Replacements in a nanobody directed at a translation elongation factor-like protein

The target was a translation elongation factor-like protein from unclassified Chloroflexota, possibly a single domain of it: MEGYQYVGVVTHYFDRIGVAVILLNDVLYVDDWVLFYGPRTEFEQQVISMQMNHQGVDRGEPGDEIAIKVDEPVREGDEVYLLLDQQQ

The starting nanobody, numbered sequentially like the target rather than by an antibody scheme, was: EVQLVESGGGLVQAGGSLRLSCVASGISIEDSITAWYRQPPGNERDWVATIRGERAFMADSVKGRFTVSRDNAKNTLYLQMNSLEPEDTATYYCWDNNHKIWGQGTLVTVSS

Co-folded model of the target and the binder:
């Protein structure tokens, strides 16, 4: 997709607390804007915070499993894309 | 016309193996994100695996038992399923995220 960069896939979703776990394929930073995109999922949000191993981190790297709070429900297998043009 | 056609399903005993194929037409699988999903009887469609470029992503429930792969020359996505268990019984679908299309599905039944 033009204007987007694939960065990972949702592997778990904890619906009670609204947290998605993402297995990264590319780097992702706090404050980046992302698209969640799948068969029943399509929405954009900013990454407000990011956790890895129960600790806050500023970035995730390929191979990391990171947790972020999501604005809307997601499902396992939904893909995560970085929005390349984030100026508002 | 864009189509995805799954094949390779059938009846297999627990502990057995199957290889599913998904042949694409009207699109290049090399340029698409393709994934396997499965729908157990009476349940929702669950994610199984995704392949993107040279990277594969697997659901925890199938890690170590299933492998996803792609043959770009044949425009075909594969799912190798080993150590099958009765809980793997489902209709297996391939999915193309770029075109938002499903295949027709192929039924896998694992008997004890």

Every structure here was computed, and every statement about binding rests on those predicted interfaces rather than on measurement.

We begin in the binder's CDR3. Carrying K100Y, the predicted complex appeared less stable than the parent, at this point the starting design. Lys100 had rested against the target's Tyr37 and hydrogen-bonded to the backbone of Gly38. With tyrosine, the binder could not be placed reliably. A rigid ring may be a poor substitute for a flexible chain ending in an amine.

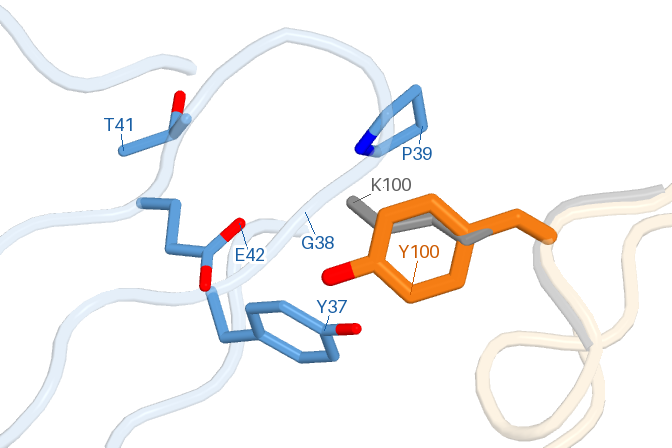
K100Y, laid onto the parent's pose, near target Tyr37, Gly38 and Pro39, with the old side chain gray, the new one orange and target residues blue. The close-ups each come from a single predicted structure, whose polar contacts are dashed; a bond that most other predictions lack is treated as absent in the text.

Owing to F57Y, in CDR2, the modelled complex weakened. Phe57 had lain against the target's Tyr6, Val9, Leu23 and Asn25, and the candidate had no dependable pose. Tyrosine adds only a hydroxyl, so this largely nonpolar spot perhaps had no room for it.

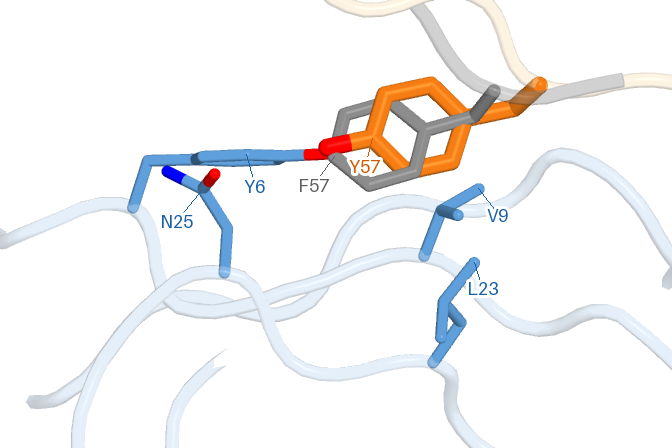
F57Y with target Tyr6, Val9, Leu23 and Asn25.

Predicted binding after T50Y, also in CDR2, was weaker. Thr50 had only grazed the target's Glu79, which might suggest a gap to fill. Yet the tyrosine left the binder's position uncertain, so any gap was probably too small for a ring.

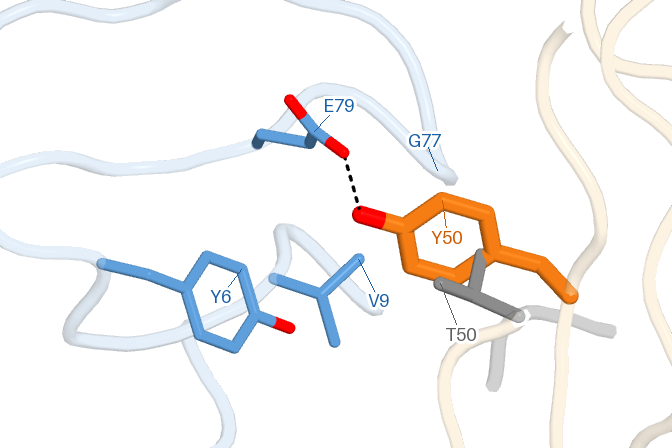
T50Y with target Tyr6, Val9, Gly77 and Glu79.

With I33R, in CDR1, the binder was expected to grip the target worse. Ile33 had packed against the target's Glu79 and Tyr81. Arginine could in principle pair with that glutamate, but no convincing pose emerged. The compact shape of isoleucine may have mattered more than an opposite charge.

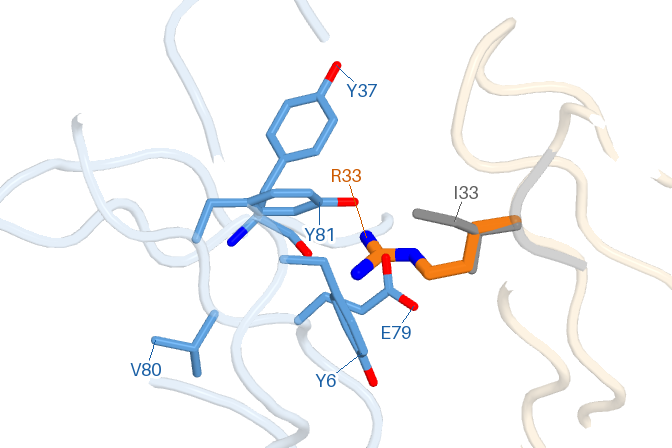
I33R, laid onto the parent's pose, near target Tyr6, Glu79 and Tyr81.

Binding to the target after K100I was, by prediction, reduced. Again there was no trustworthy pose. Isoleucine offers carbon for packing against the target's Tyr37, but its side chain cannot hydrogen-bond to Gly38. Taken with the tyrosine, this suggested that lysine's reach and polar tip were both useful.

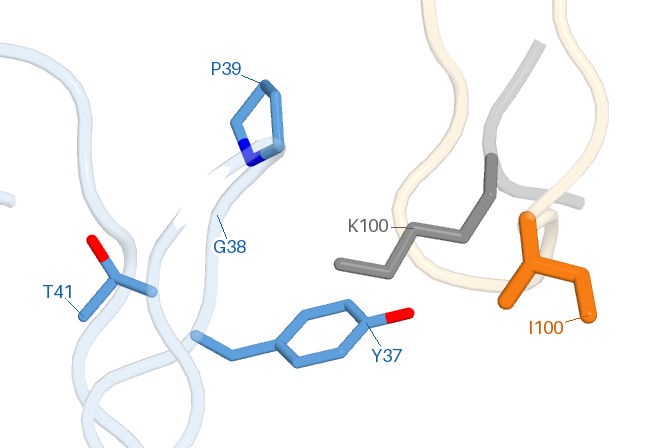
K100I with target Tyr37, Gly38, Pro39 and Thr41.

Predicted engagement of the target by the N98W candidate intensified greatly. Asn98, in CDR3, had made no lasting contact, whereas tryptophan settled against the target's Met1 and Tyr81. A broad indole ring suits methionine and aromatic neighbors, and it probably added buried surface without sacrificing an existing interaction. This candidate became the parent.

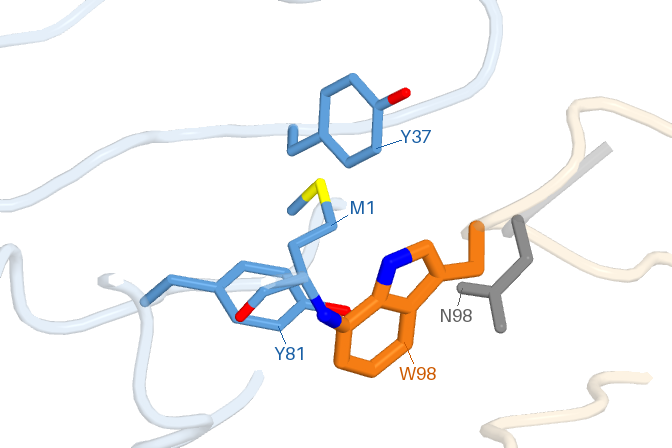
N98W with target Met1, Tyr37 and Tyr81.

Carrying R55H, in CDR2, the modelled complex appeared less stable than the new parent. Arg55 had packed against the target's Asn25, while histidine hardly reached it. With the loop sitting as it did in this parent, the shorter side chain seemed unable to keep the contact.

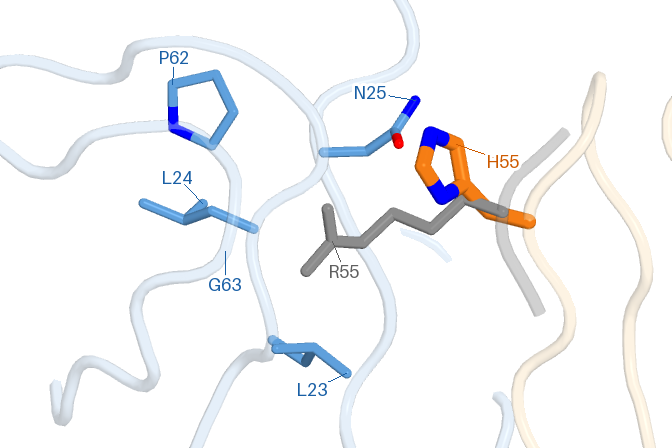
R55H with target Leu23, Leu24, Asn25, Pro62 and Gly63.

Owing to R52M, in the same loop, the predicted complex weakened. Methionine lay against the target's Tyr6 just as arginine had, so the differences were elsewhere. The binder's Arg55 gained a hydrogen bond to the backbone of target Leu24, but its Trp47 left Val9, Trp98 left Tyr81, and Asp60 lost its hydrogen bond to His12. The whole binder may have shifted a little.

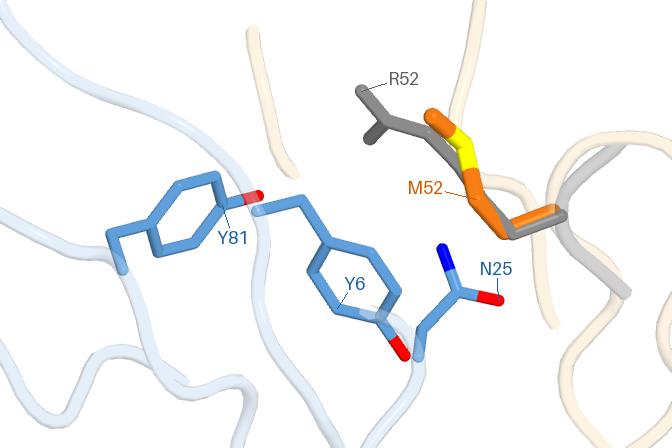
R52M with target Tyr6, Asn25 and Tyr81.

Computed binding after F57G was stronger. In this parent, Phe57 had packed against the target's Val9, Leu23 and Asn25, and glycine merely brushed Leu23. Other binder residues gained, however: Trp47 met target Thr11, Arg55 met Leu23, and the backbone of Arg52 hydrogen-bonded to Asn25. The ring may have been holding its neighbors away from the target, or glycine may have let the loop bend closer. This candidate, with Trp98 and Gly57, became the parent.

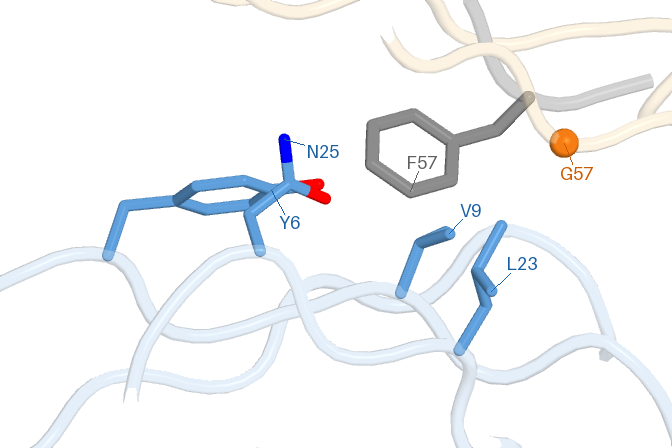
F57G with target Tyr6, Val9, Leu23 and Asn25.

With T50S, the binder was predicted to grip the target about the same. Thr50 had been in faint contact with the target's Tyr6 and Val9, and serine kept only a faint contact with Val9. The missing methyl group apparently contributed little, and threonine stayed.

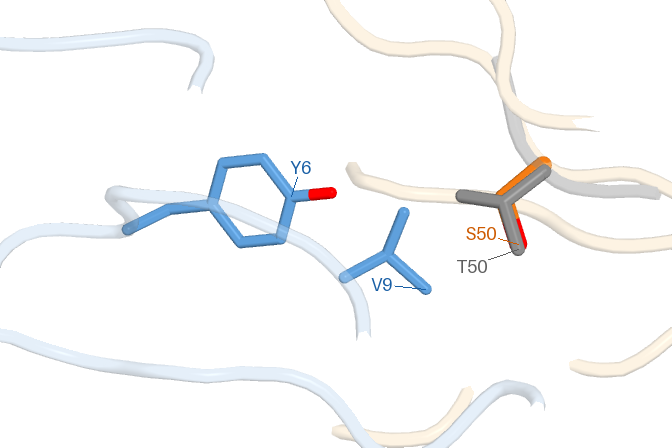
T50S with target Tyr6 and Val9.

Binding to the target after N97Y, in CDR3, was sharply reduced in the prediction. Asn97 had packed against the target's Tyr37 and Glu79, hydrogen-bonding to the backbone of the first and also to the second. Tyrosine gave no reliable pose. Its ring was probably a poor fit where a small amide had served two partners.

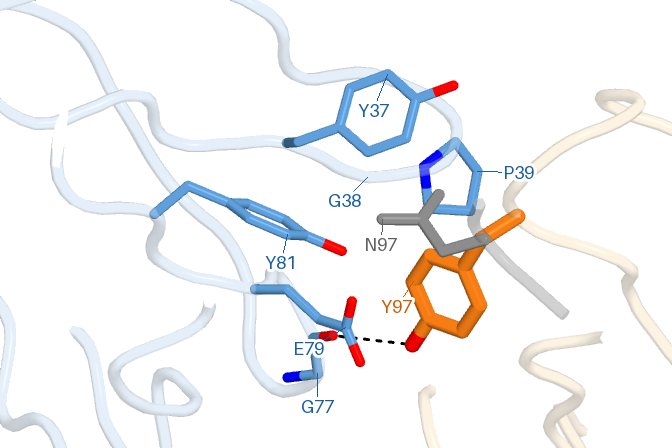
N97Y with target Tyr37, Gly38, Pro39 and Glu79.

Modelled engagement of the target by the N97M candidate waned markedly. Methionine packed against the target's Tyr37, Glu79 and Tyr81, but made neither of asparagine's hydrogen bonds. The binder's Lys100 also lost its bond to the backbone of Gly38. Extra nonpolar contact did not seem to repay those polar losses.

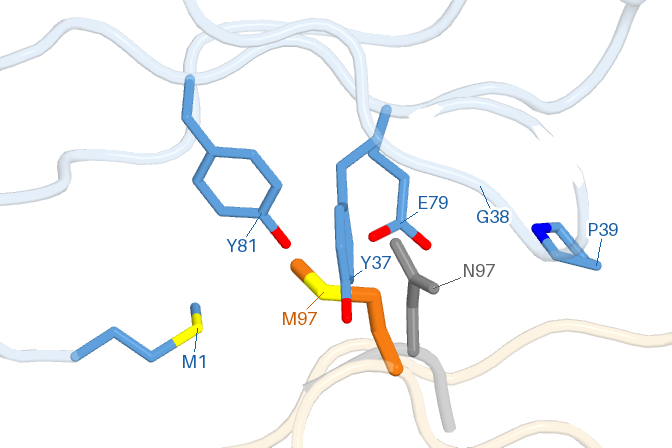
N97M with target Tyr37, Gly38, Glu79 and Tyr81.

Carrying N97F, the computed complex appeared far less stable than the parent. Residue 97 still packed on the target's Tyr37 and Glu79 and had a backbone hydrogen bond with Tyr37, but its hydrogen bond to Glu79 was gone. The binder's Arg52 picked up a salt bridge to Glu79 and a hydrogen bond to Tyr81, and Arg55 bonded to Asn25. Meanwhile its Ile33 came away from Tyr6 and Glu79, and Trp47 from Thr11. The ring seemed to force a less favorable arrangement.

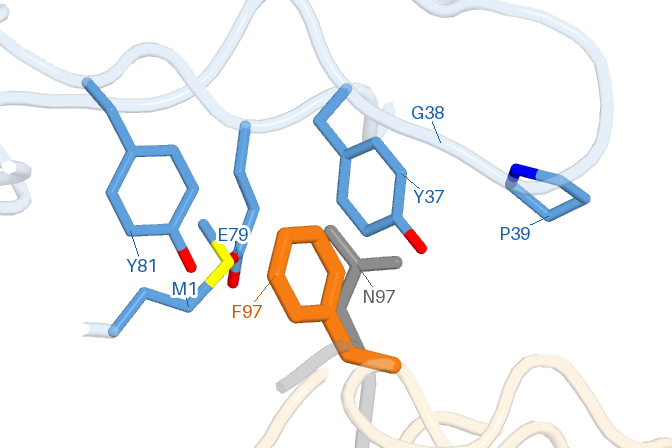
N97F with target Tyr37, Gly38, Glu79 and Tyr81.

Owing to N97R, the predicted complex weakened severely. The new contacts looked attractive: arginine packed on the target's Tyr37, had a backbone hydrogen bond with it, formed a salt bridge with Glu79 and hydrogen-bonded to Tyr81. The binder's Arg52 made the same links to Glu79 and Tyr81, and Thr34 bonded to Glu79. But its Ile33 lost Tyr6 and Glu79, and Lys100 lost the bond to Gly38. Every replacement tried here was larger than asparagine, so size was a plausible common cause, and Asn97 stayed.

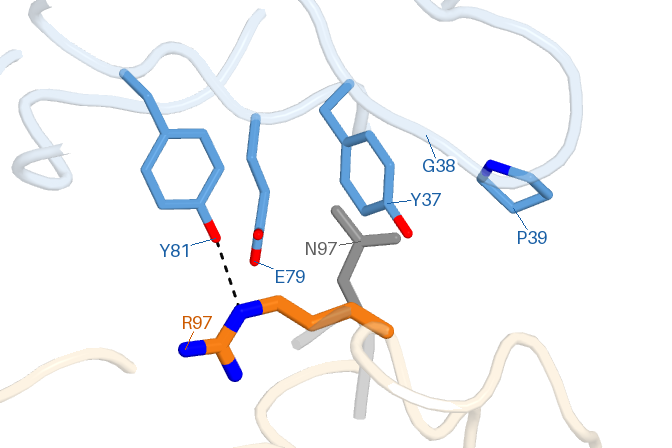
N97R with target Tyr37, Gly38, Glu79 and Tyr81.

Predicted binding after R55H, now made alongside Gly57, was stronger. In this parent, Arg55 had packed against the target's Leu23, Asn25, Pro62 and Gly63 and hydrogen-bonded to the backbone of Leu24. Histidine kept the packing and traded that bond for one from its own backbone to Asn25. The binder's Glu54 took over from Arg52 in making a backbone bond to Asn25, and Trp98 gained target Tyr4 and Tyr37.

Recall that this same replacement had lowered predicted binding when residue 57 was phenylalanine, the only difference between the two parents. Removing that ring probably brought the loop close enough for a compact histidine to fit. This candidate became the parent.

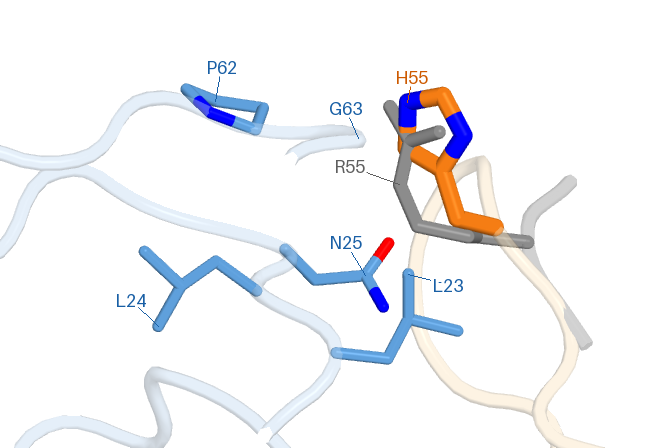
R55H in the Gly57 background, with target Leu23, Leu24, Asn25, Pro62 and Gly63.

With R52M, made in this parent, the binder was expected to grip the target worse. Arg52 had packed only on the target's Tyr6, while methionine also reached Gly8, Val9, Leu23 and Asn25. However, the binder's Glu54 and His55 both lost their backbone bonds to Asn25, and His55 left Leu23. One residue's wider contact apparently came at its neighbors' expense.

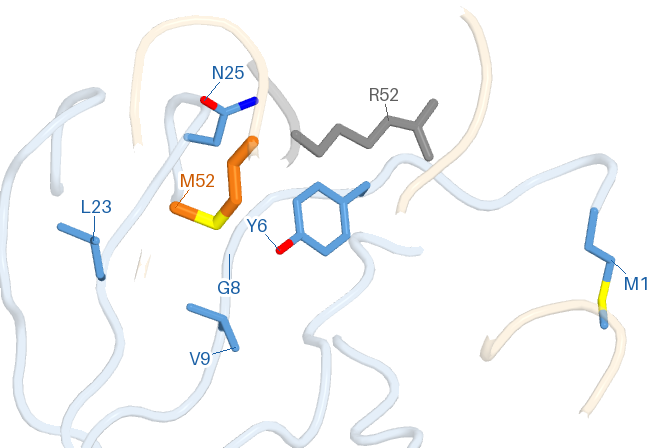
R52M in the His55 background, with target Tyr6, Gly8, Val9, Leu23 and Asn25.

Binding to the target after T50I was computed to be greatly reduced. Thr50 had only skimmed the target's Tyr6, Val9 and Glu79, and with isoleucine no credible pose was found. Since serine was tolerated and tyrosine was not, the position seemed to need a small, perhaps polar, side chain.

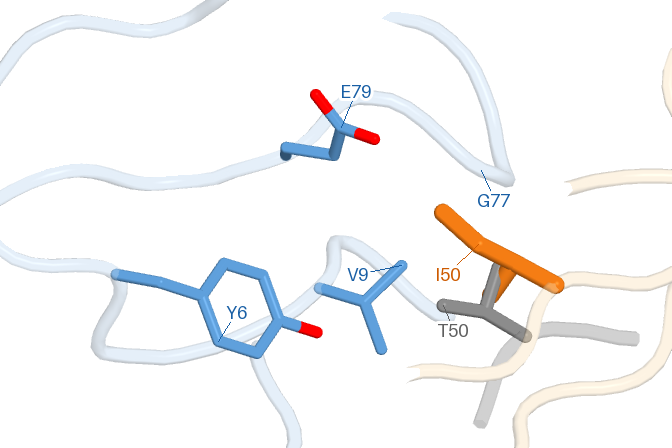
T50I with target Tyr6, Val9, Gly77 and Glu79.

Predicted engagement of the target by the R52D candidate waned. Aspartate kept arginine's contact with the target's Tyr6, packed on Asn25 and hydrogen-bonded to it through both backbone and side chain. Yet the binder's Glu54 and His55 again lost their bonds to Asn25, and His55 lost Leu23. A nonpolar and an acidic residue had now caused the same losses, suggesting that arginine helped the rest of CDR2 sit well.

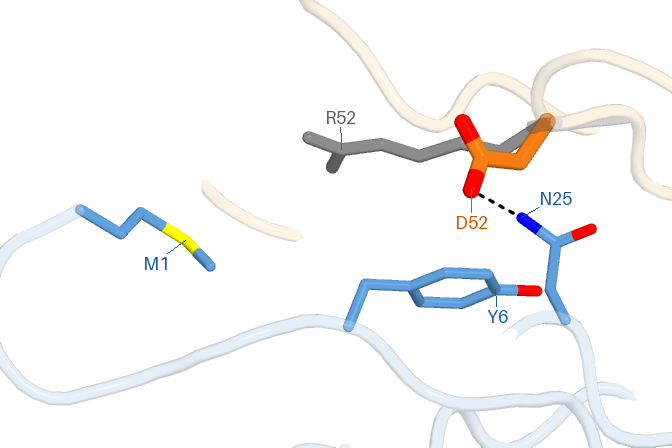
R52D with target Met1, Tyr6 and Asn25.

Carrying I33W, the modelled complex appeared much less stable than the parent. Tryptophan kept isoleucine's packing on the target's Tyr6 and Glu79 and added Tyr81. In the binder's CDR2, the backbone bond to Asn25 passed from Glu54 to Arg52, and His55 lost Leu23. The bulk may have displaced that loop, although these modest changes did not fully explain so large a drop.

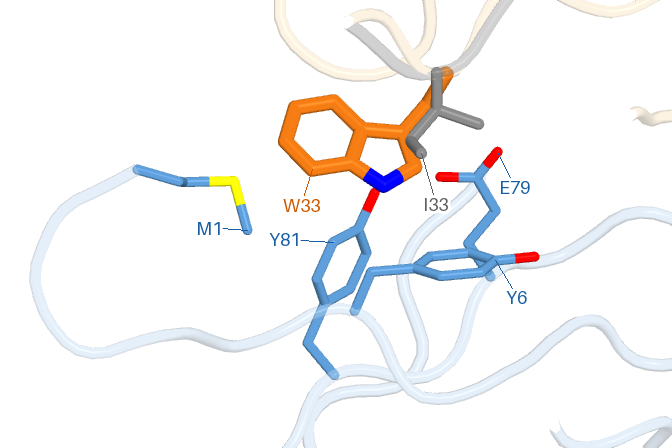
I33W with target Met1, Tyr6, Glu79 and Tyr81.

The best design overall therefore carried N98W, F57G and R55H. It had a confidently modelled interface and was predicted to bind far better than the starting nanobody. Its sequence was: EVQLVESGGGLVQAGGSLRLSCVASGISIEDSITAWYRQPPGNERDWVATIRGEHAGMADSVKGRFTVSRDNAKNTLYLQMNSLEPEDTATYYCWDNWHKIWGQGTLVTVSS

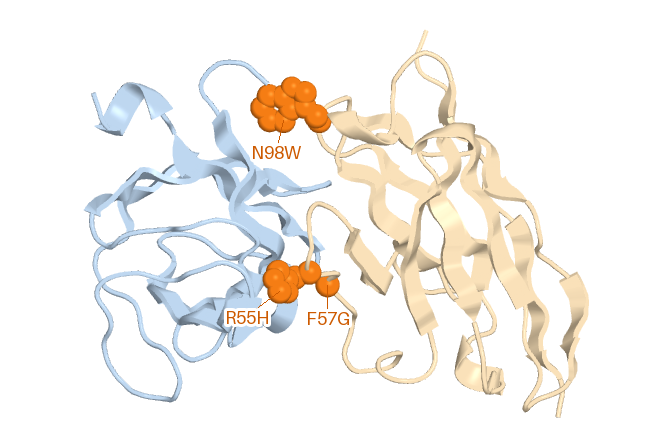
The whole final complex, with the target pale blue, the binder pale orange and the side chains that differ from the start as orange spheres.

So what does this target want from a binder? In CDR3, the predictions favored a large aromatic residue at 98, lying against the target's Met1, Tyr4, Tyr37 and Tyr81. Beside it they favored a small amide at 97, bonded to target Glu79 and the Tyr37 backbone, and lysine at 100, reaching the Gly38 backbone. In CDR2 they favored glycine at 57 and, given that glycine, histidine at 55 against target Leu23, Asn25, Pro62 and Gly63. They also favored arginine at 52 on target Tyr6, threonine or serine at 50, and, in CDR1, a compact isoleucine at 33 against Tyr6 and Glu79.

Other contacts in the final model were never varied. The binder's Tyr37, Trp95 and Trp102 gathered on target Pro39, and its Trp47 covered Val9, Thr11, Glu76 and Gly77. Its Glu44 paired with target Arg40, and its Asp60 with His12.

The predictions argued against larger side chains at binder positions 33, 50 and 97, against tyrosine at 57, and against giving up Arg52 or Lys100. Above all, they favored new contact that left the existing fit intact, and disfavored replacements that gained contacts for one residue by costing its neighbors theirs.